The starting design is an antibody Fv directed at the major cold shock protein, a small protein that binds single-stranded nucleic acids.

Target sequence: MTQGTVKWFNAEKGYGFISQDNGPDVFAHFSAIQSDGFKSLNEGDKVMFNIEEGQRGLQAVNITTLA

Starting design: VH: EVQLVESGGGLVQPGGSLRLSCAASGFTIGDDIMNWVRQAPGKGLEWVGEISHKNLRGTTHYAESVKGRFTISRDDSKNSLYLQMNSLKTEDTAVYYCAREGYEFPSPSYAYIVLDPWGQGTTVTVSS VL: DIVMTQTPLSLSVTPGQPASISCKSSQSLVDKGGYTLLNWVLQKPGQSPQRLIYEVSNRASGVPDRFSGSGSGTDFTLKISRVEAEDVGVYYCMQLYDPVTFGQGTKLEIK

In silico complex, binder last:
């Protein structure tokens, strides 16, 4: 589990990026967000997630919002 | 590999109806924004409409030229996109493509929106 | 809708010579993240459109470095430094900021 901060997220397009203190920004697709309702993130949200290496590069999975 | 295959084109009279299909493979069609684009004989590309990803519950938008006549839908169980065309006019004659709004990753920190893939197209001819 | 205007609508070019295509949008294509959502596609004879340039200046995989894109805001340019026979087809600029729209297309031919 890694902690990061949402850099930006575009709900209409369904993706954004999570910044890390000691690593590259990580792609975040709405389908990886753990939520029962509308799956979105807000700039500045603190999140927990895992990083997977997909065919298209690093991506976040199992994203949960803190606070 | 990601693919889109259109089908359902044909010859139809003005005022008629036709339903086009777009079968997706290699990705989950409800995860991405999907588009219909058409090209009349000898003419350029013209956007027809879009359907949003499932998180926005498949909200649709249409070009003014087709509003009220065309309906885009998605069937997640068949991983397929549809274009229902009603009240067809001769100006609707075109090759119809489906295209996915996907992403390019030139580096780990960047994703850029693209239209990829495109299907091979299916031809609709509206003629009396 | 965002109107995309291409000039010229056709080009006839001697092999080895440069080509340049202009694309102007009716409004800025910069999204909330600061990205300029301007792409170029190529439709070769008898084929579906294929990606050429994304985000103004980035070449899609497999696109030769003789293709380059530039511009900002509302004014964009595609350049081919040395046209080759395989470059024939119709070039479209398109925007992905608001419902997709395309320029009219520029037909490139070899003379």
């Amino acid at each position: 589990m890694t902690q990061g901060t949402v850099k930006w997220f575009n709900a209409e397009k369904g993706y954004g990026f999570i910044s890390q203190d000691n690593g590259p920004d990580v792609f975040a697709h709405f389908s990886a967000i753990q939520s029962d309702g509308f799956k979105s993130l807000n700039e500045g949200d603190k999140v927990m997630f895992n990083i997977e290496e997909g065919q298209r590069g690093l991506q976040a999975v199992n994203i949960t919002t803190l606070a | 590999e990601v693919q889109l295959v259109e089908s359902g084109g044909g010859l139809v009279q003005p005022g008629g109806s036709l339903r086009l299909s777009c079968a997706a493979s290699g990705f989950t069609i409800g995860d991405d924004i999907m588009n219909w684009v058409r090209q009349a004989p000898g003419k350029g590309l013209e956007w027809v409409g879009e359907i949003s990803h499932k998180n926005l519950r498949g909200t649709t938008h249409y070009a003014e030229s087709v509003k009220g006549r065309f309906t885009i839908s998605r069937d997640d169980s068949k991983n397929s996109l549809y274009l229902q065309m009603n009240s067809l006019k001769t100006e609707d004659t075109a090759v119809y493509y489906c295209a996915r709004e996907g992403y390019e990753f030139p580096s780990p920190s960047y994703a850029y929106i693209v239209l990829d893939p495109w299907g091979q197209g299916t031809t609709v001819t509206v003629s009396s | 809708d965002i109107v995309m205007t291409q000039t010229p609508l056709s080009l006839s070019v001697t092999p080895g010579q440069p080509a340049s295509i202009s694309c102007k949008s009716s409004q800025s294509l910069v999204d909330k993240g600061g990205y300029t959502l301007l792409n170029w596609v190529l439709q070769k004879p008898g084929q579906s459109p294929q990606r050429l340039i994304y985000e103004v200046s980035n070449r899609a995989s497999g696109v030769p470095d003789r293709f380059s894109g530039s511009g900002s805001g509302t004014d964009f340019t595609l350049k081919i430094s040395r046209v080759e026979a395989e470059d024939v087809g119709v070039y479209y600029c398109m925007q992905l900021y608001d419902p997709v729209t395309f320029g009219q297309g520029t037909k490139l031919e070899i003379k």

Every structure and binding change described here is a computer prediction, not an observation. Binder residues are marked VH or VL and numbered sequentially along each chain; unmarked residues belong to the target.

CDR-H3 lies across the aromatic side chains of Tyr15, Phe17 and Phe27 on the target's strands. CDR-H2 meets the loop around Glu12 along with Phe30, Phe38 and Lys39, while CDR-H1 reaches His29 and CDR-L1 touches Trp8. VH Glu101 forms a salt bridge with Lys13. Each variant is built on and compared with the reference, meaning the best design so far.

## Variant 1: VH 108

VH Pro108, in CDR-H3, only grazes Phe17 and Asp25. Does changing proline 108 to arginine weaken or strengthen the binder's grip?

Result: Neither, the predicted grip is essentially unchanged, and the reference stays. Arginine forms a salt bridge with Glu53 and rests against Leu58, while VH Glu101 loses its packing with Lys13. An exposed ion pair may barely repay the cost of displacing water.

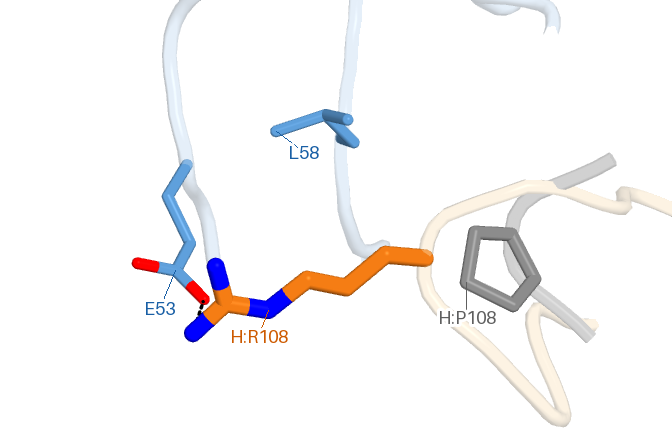
VH proline 108 to arginine near Glu53 and Leu58, with the old side chain gray, the new one orange and target residues blue. Dashes in these pictures mark polar contacts in a single prediction; a bond that most other predictions lack is treated as absent in the text.

## Variant 2: VH 53

In CDR-H2, VH His53 hydrogen bonds to the backbone of Ala11 and Glu12 and lies against Gly14 and Phe30. Does the histidine 53 to tyrosine variant lose or gain affinity?

Result: It loses predicted affinity and is set aside. Its pose is too uncertain to interpret, but the longer tyrosine probably cannot reproduce histidine's hydrogen bonds in this space.

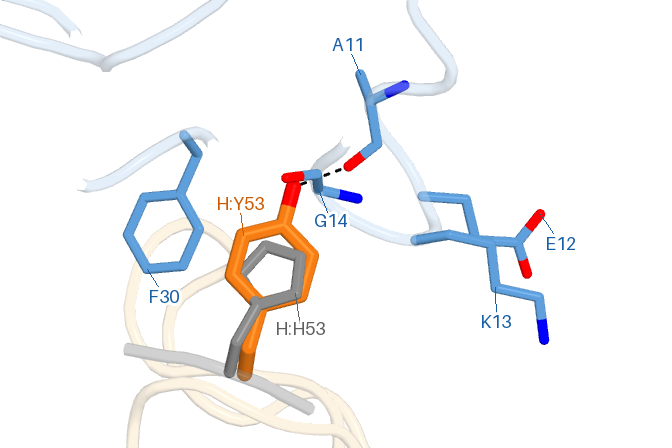
VH histidine 53 to tyrosine, with Ala11, Glu12, Gly14 and Phe30.

## Variant 3: VH 31

VH Asp31, in CDR-H1, touches His29 and hydrogen bonds to it through its own backbone. Does aspartate 31 to tyrosine make the design bind better?

Result: No, predicted binding stays about the same, so aspartate remains. Tyrosine keeps both interactions and also touches Ser31. A backbone hydrogen bond needs no particular side chain, which may explain the tolerance.

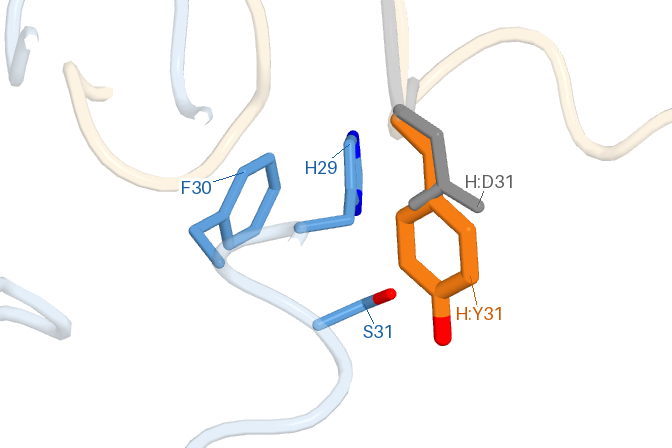
VH aspartate 31 to tyrosine, with His29, Phe30 and Ser31.

## Variant 4: VH 55

VH Asn55, in CDR-H2, nestles among Phe30, Phe38 and Lys39 and hydrogen bonds to the Lys39 backbone. Does asparagine 55 to lysine leave binding unchanged?

Result: No, computed binding goes down, and the change is dropped. No reliable pose emerges. Lysine is plausibly too long to replace a compact amide that bonds to the target's main chain.

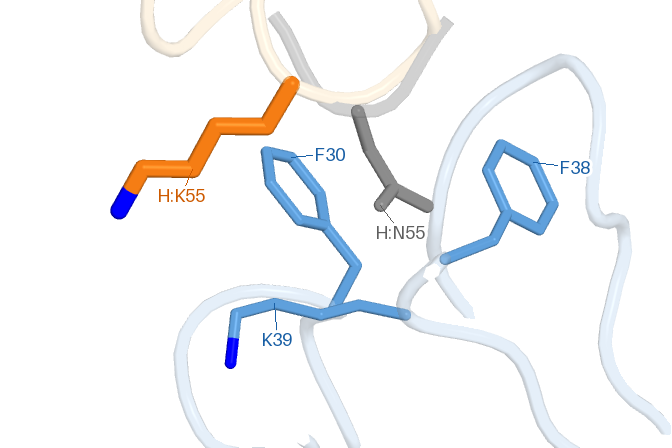
VH asparagine 55 to lysine, with Phe30, Phe38 and Lys39.

## Variant 5: VL 35

VL Tyr35, in CDR-L1, leans on Trp8. Does tyrosine 35 to arginine loosen or tighten the grip?

Result: Neither, the modelled grip is much the same, and tyrosine stays. Arginine also lies against Trp8, though VH Glu101 loses its packing with Lys13. The flat guanidinium group may be a fair substitute for a ring beside tryptophan.

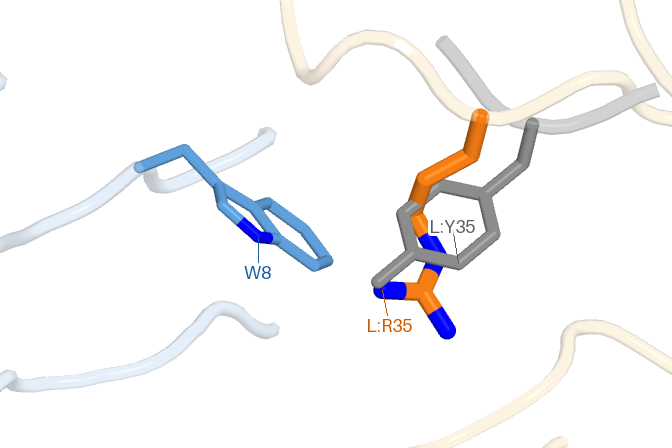
VL tyrosine 35 to arginine, beside Trp8.

## Variant 6: VH 105 and 111

In CDR-H3, VH Phe105 contacts Phe27 and Arg56, and VH Ala111 contacts Phe17 and Phe27. Is affinity lost or gained with phenylalanine 105 to proline plus alanine 111 to leucine?

Result: Neither gain nor loss is predicted, and the pair is not kept. Proline retains only Arg56, leucine adds Tyr15, and VH His53 picks up Lys13. A loss and a gain could be cancelling, or both changes could be neutral.

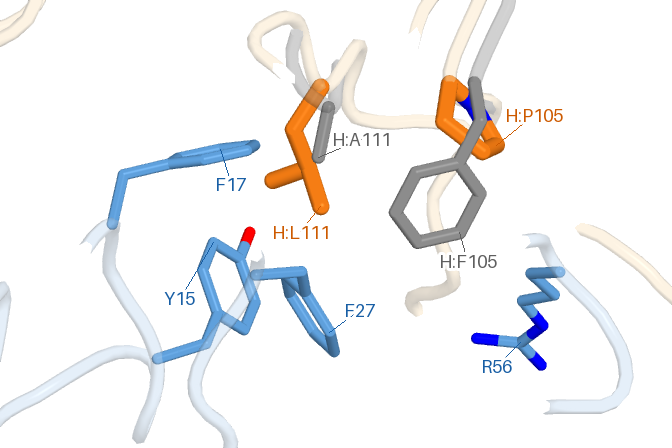
VH phenylalanine 105 to proline and alanine 111 to leucine, with Tyr15, Phe17, Phe27 and Arg56.

## Variant 7: VL 33

VL Gly33, in CDR-L1, has no lasting contact with the target. Does glycine 33 to tyrosine improve binding?

Result: Yes, predicted binding goes up, and this variant becomes the reference. Tyrosine packs against Trp8 and Asn10 and hydrogen bonds to the Phe9 backbone. The gain likely comes from covering unused surface without giving up an existing side-chain contact.

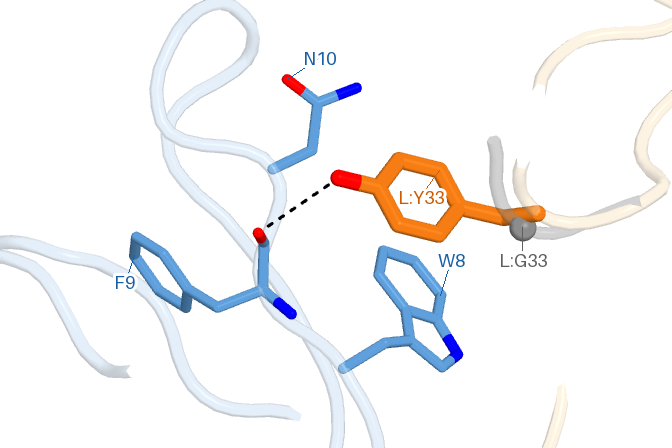
VL glycine 33 to tyrosine, with Trp8, Phe9 and Asn10.

## Variant 8: VH 100

VH Arg100, in CDR-H3, sits near another positive charge, the target's Arg56. Does arginine 100 to asparagine leave binding unchanged?

Result: Yes, it is about unchanged in the prediction, and arginine stays. Asparagine removes the like-charge pairing but makes no consistent contact. The repulsion may be weak because water screens it.

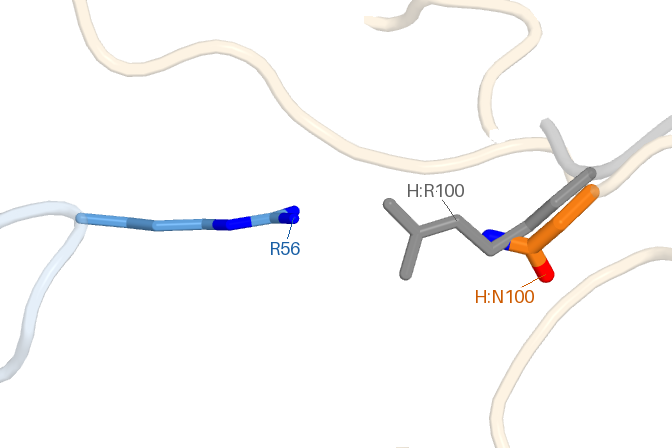
VH arginine 100 to asparagine, with Arg56.

## Variant 9: VH 113

VH Ile113, in CDR-H3, rests on Lys13 and Tyr15. Does isoleucine 113 to alanine weaken or strengthen the grip?

Result: Neither, the computed grip holds about level, and the reference stands. Alanine keeps Lys13 but not Tyr15, and VH Ile33 loses touch with Lys13. Bulk at this position seems to contribute little.

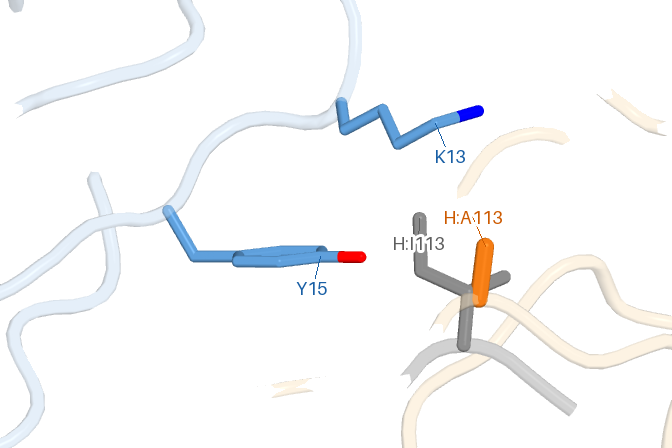
VH isoleucine 113 to alanine, with Lys13 and Tyr15.

## Variant 10: VH 31

VH Asp31 still meets His29 through packing and a backbone hydrogen bond. Does the charge reversal aspartate 31 to lysine lose or gain affinity?

Result: Neither, by prediction, so aspartate is retained. Like tyrosine, lysine preserves both interactions and adds Ser31. Acidic, aromatic and basic residues fare alike, suggesting that the backbone does the work here.

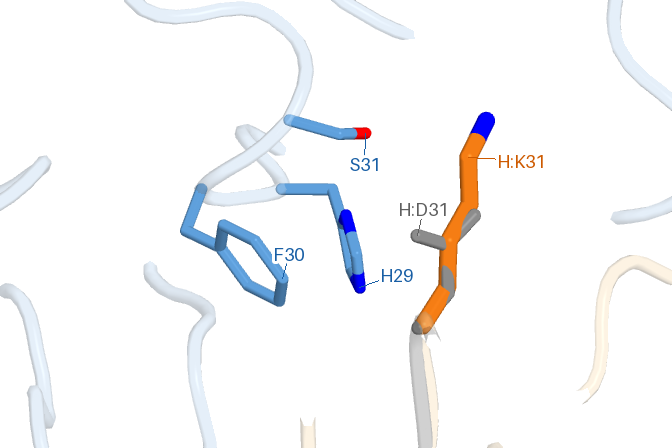
VH aspartate 31 to lysine, with His29, Phe30 and Ser31.

## Variant 11: VH 55 and 111

VH Asn55 touches Phe30, Phe38 and Lys39 and bonds to the Lys39 backbone, while VH Ala111 now touches Tyr15, Phe17 and Phe27. Do asparagine 55 to tyrosine and alanine 111 to phenylalanine together improve binding?

Result: No, the variant is predicted to bind worse and is discarded. It cannot be placed on the target with confidence. Either ring might crowd its site, and tyrosine may forfeit the hydrogen bond, but this pair cannot separate the effects.

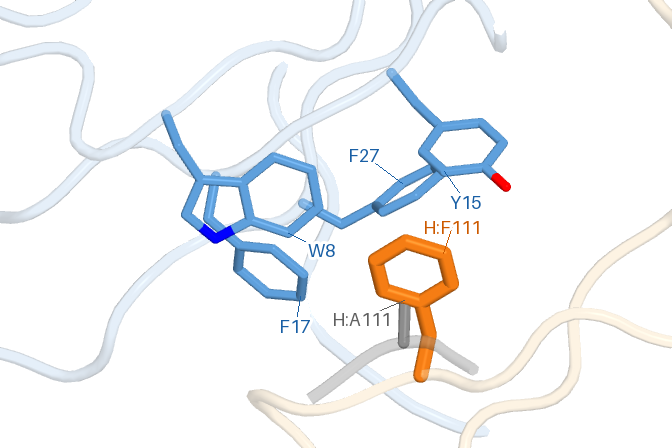
VH alanine 111 to phenylalanine, with Trp8, Tyr15, Phe17 and Phe27.

## Variant 12: VH 30 and 113

VH Gly30, in CDR-H1, just brushes Phe30, and VH Ile113 lies against Lys13 and Tyr15. Do glycine 30 to proline and isoleucine 113 to proline leave binding unchanged?

Result: No, predicted binding goes up, and both changes enter the reference. Each proline only skims the same neighbors as its predecessor. Elsewhere, VH Ser109 gains packing and a hydrogen bond with Lys7, plus a backbone hydrogen bond to Trp8. VH Ala111 loses Phe17, and VL Tyr33 loses Asn10 and its bond to Phe9. Proline restricts the backbone, so a better-set loop shape is a plausible cause, though neither change can be credited alone.

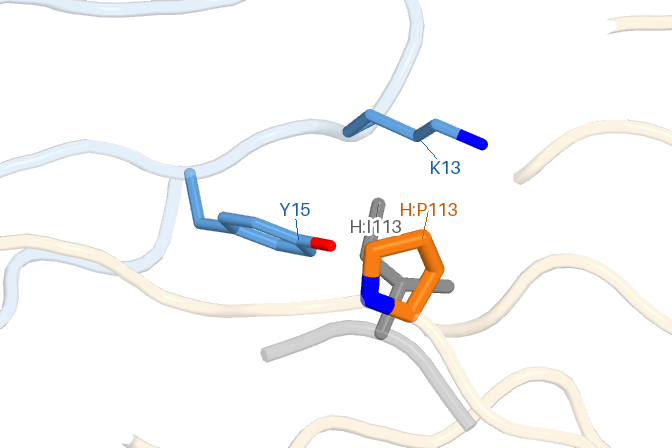
VH isoleucine 113 to proline, with Lys13 and Tyr15.

## Variant 13: VH 56 and 111

VH Leu56, in CDR-H2, contacts Glu12 and Phe38, and VH Ala111 contacts Tyr15 and Phe27. Is affinity lost or gained with leucine 56 to phenylalanine plus alanine 111 to serine?

Result: A great deal of predicted affinity is lost, and neither change is kept. Both positions hold their contacts, phenylalanine adds Ala11, and VH Ser109 stops packing against Lys7. These shifts hardly explain so large a drop. A hydroxyl buried among aromatic rings or crowding in CDR-H2 could be responsible.

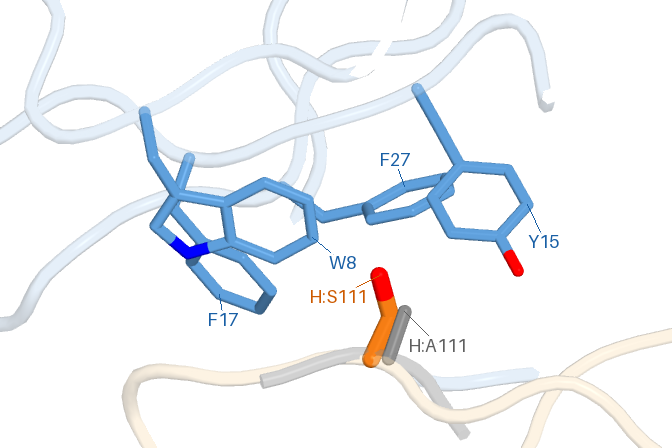
VH alanine 111 to serine, with Trp8, Tyr15, Phe17 and Phe27.

## Variant 14: VH 103 and 110

In CDR-H3, VH Tyr103 now lies against Tyr15, Phe27 and Arg56, with a backbone hydrogen bond to Arg56, and VH Tyr110 touches Trp8. Do tyrosine 103 to aspartate and tyrosine 110 to phenylalanine weaken or strengthen the grip?

Result: They greatly weaken the predicted grip and are dropped. There is no dependable pose to inspect. Putting a charge in place of a ring on the aromatic face is the likelier cause, although the two changes are not separated here.

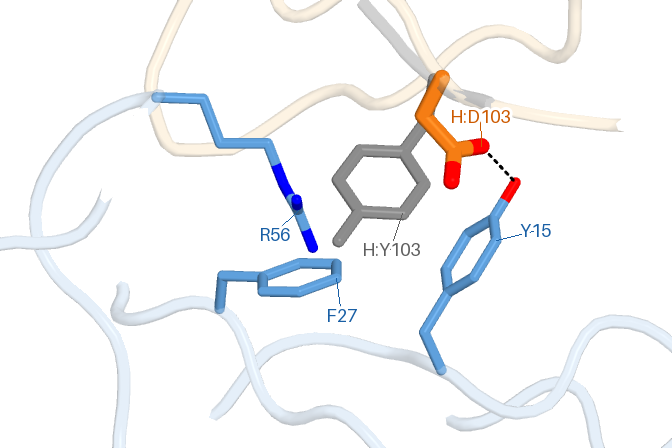
VH tyrosine 103 to aspartate, with Tyr15, Phe27 and Arg56.

## Variant 15: VH 111

VH Ala111 sits against Tyr15 and Phe27. Does alanine 111 to phenylalanine, on its own, make the design bind better?

Result: No, modelled binding is far worse, so alanine stays. The ring adds Trp8 and Phe17, VH His53 bonds to the Gly14 backbone, VH Pro108 reaches Leu58, and VL Tyr33 regains Asn10. However, VH Phe105 loses Phe17, and VH Ser109 loses its hydrogen bond and packing with Lys7. The rigid ring may wedge CDR-H3 out of position, at a cost the added contacts cannot repay.

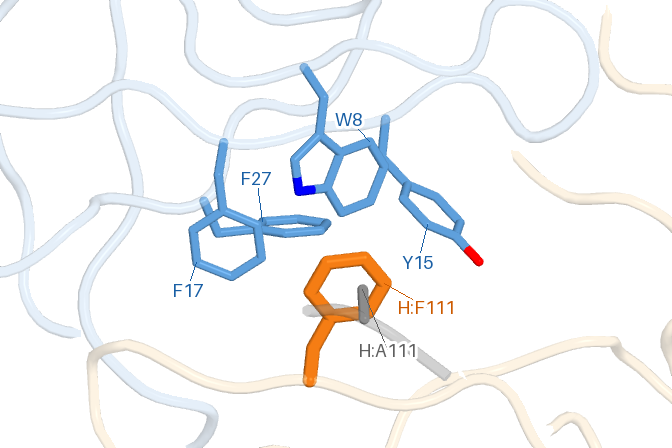
VH alanine 111 to phenylalanine, among Trp8, Tyr15, Phe17 and Phe27.

## Variant 16: VH 103

VH Tyr103 spans Tyr15, Phe27 and Arg56, and its backbone bonds to Arg56. Does tyrosine 103 to alanine leave binding unchanged?

Result: No, predicted binding falls steeply, and tyrosine is retained. Alanine touches only Tyr15. VH Ser109 also lets go of Lys7, and VH Tyr110 of Trp8. The ring appears both to cover the target and to brace the loop, which would also fit the loss in the aspartate-containing variant.

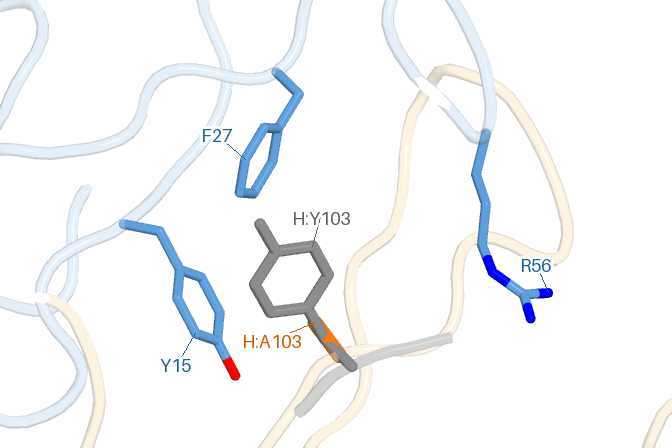
VH tyrosine 103 to alanine, with Tyr15, Phe27 and Arg56.

## Variant 17: VH 108

VH Pro108 makes only glancing contact with Phe17 and Asp25. Does proline 108 to tryptophan loosen or tighten the grip?

Result: It loosens the computed grip and is set aside. Tryptophan settles against Pro24, which does not explain the loss. Since arginine is tolerated in an earlier reference, the trouble may be the broad, rigid ring more than the removal of proline.

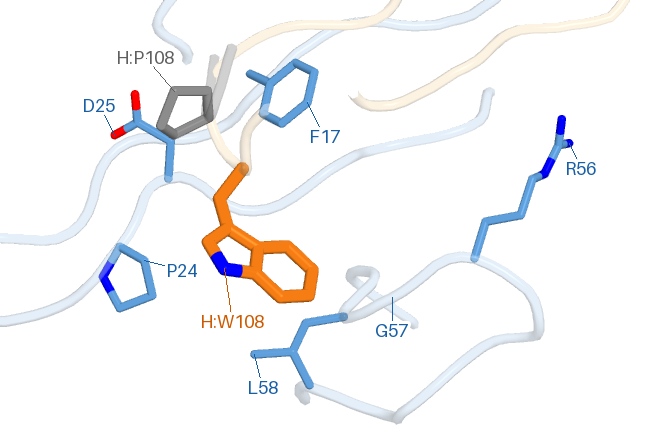
VH proline 108 to tryptophan, with Phe17, Pro24, Asp25 and Arg56 through Leu58.

## Variant 18: VH 112

VH Tyr112, in CDR-H3, makes no persistent contact with the target. Does the tyrosine 112 to threonine variant lose or gain affinity?

Result: It gains predicted affinity and becomes the reference. Threonine only brushes Tyr15, and VH Ser109 loses its packing with Lys7, so direct contacts do not account for the gain. A smaller, branched side chain may help the loop settle.

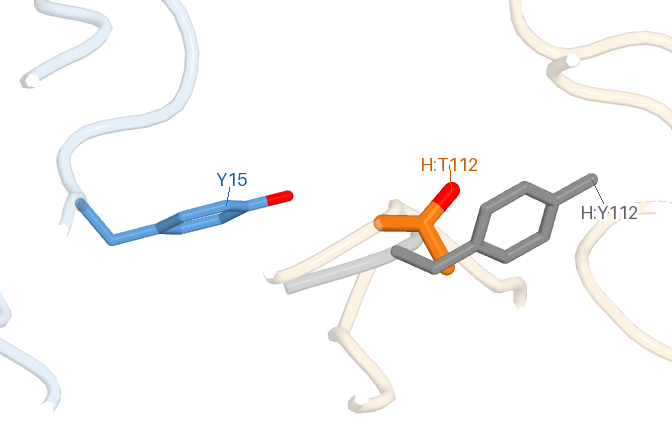
VH tyrosine 112 to threonine, beside Tyr15.

## The final design

The best design is variant 18, which combines VL glycine 33 to tyrosine with VH glycine 30 to proline, VH tyrosine 112 to threonine and VH isoleucine 113 to proline. It is predicted to bind far better than the start, with moderate confidence in the modelled interface.

Final sequence: VH: EVQLVESGGGLVQPGGSLRLSCAASGFTIPDDIMNWVRQAPGKGLEWVGEISHKNLRGTTHYAESVKGRFTISRDDSKNSLYLQMNSLKTEDTAVYYCAREGYEFPSPSYATPVLDPWGQGTTVTVSS VL: DIVMTQTPLSLSVTPGQPASISCKSSQSLVDKYGYTLLNWVLQKPGQSPQRLIYEVSNRASGVPDRFSGSGSGTDFTLKISRVEAEDVGVYYCMQLYDPVTFGQGTKLEIK

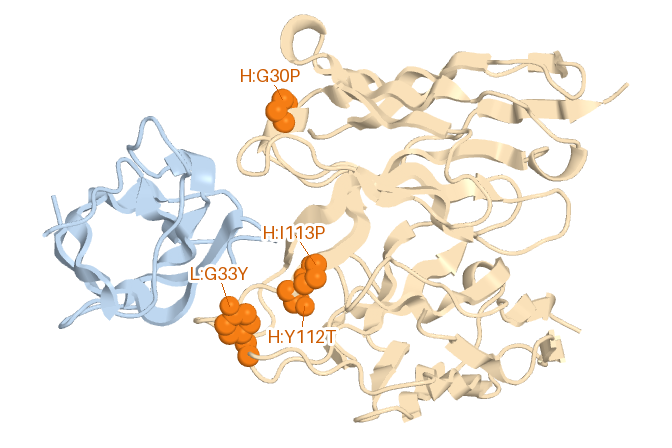
The whole final complex, with the target pale blue, the binder pale orange and side chains that differ from the start as orange spheres.

## What this target wants

The predictions favor a CDR-H3 that fits closely over Trp8, Tyr15, Phe17 and Phe27. That means a ring at VH 103, where tyrosine also engages Arg56, and a small nonpolar residue at VH 111. Leucine at VH 111 is tolerated in one paired change, and serine is suspect but never tested alone. In the final model, VH Phe105 and VH Tyr110 add aromatic packing, VH Ser109 hydrogen bonds to Lys7, Trp8 and Asp25, and VH Glu101 and VH Glu104 form salt bridges with Lys13 and Arg56, respectively.

Around this core, the predictions favor tyrosine at VL 33 against Trp8, and compact histidine and asparagine at VH 53 and 55 to bond with the target's backbone. They also favor threonine at VH 112 and the proline pair at VH 30 and 113, perhaps for loop shape. The charge changes at VH 31, VH 100, VH 108 and VL 35 bring no clear predicted benefit.

The changes to avoid, on these predictions, are removing the ring at VH 103, lengthening the hydrogen-bonding side chains of CDR-H2, and placing large rings at VH 108 or 111, even when they touch more of the target.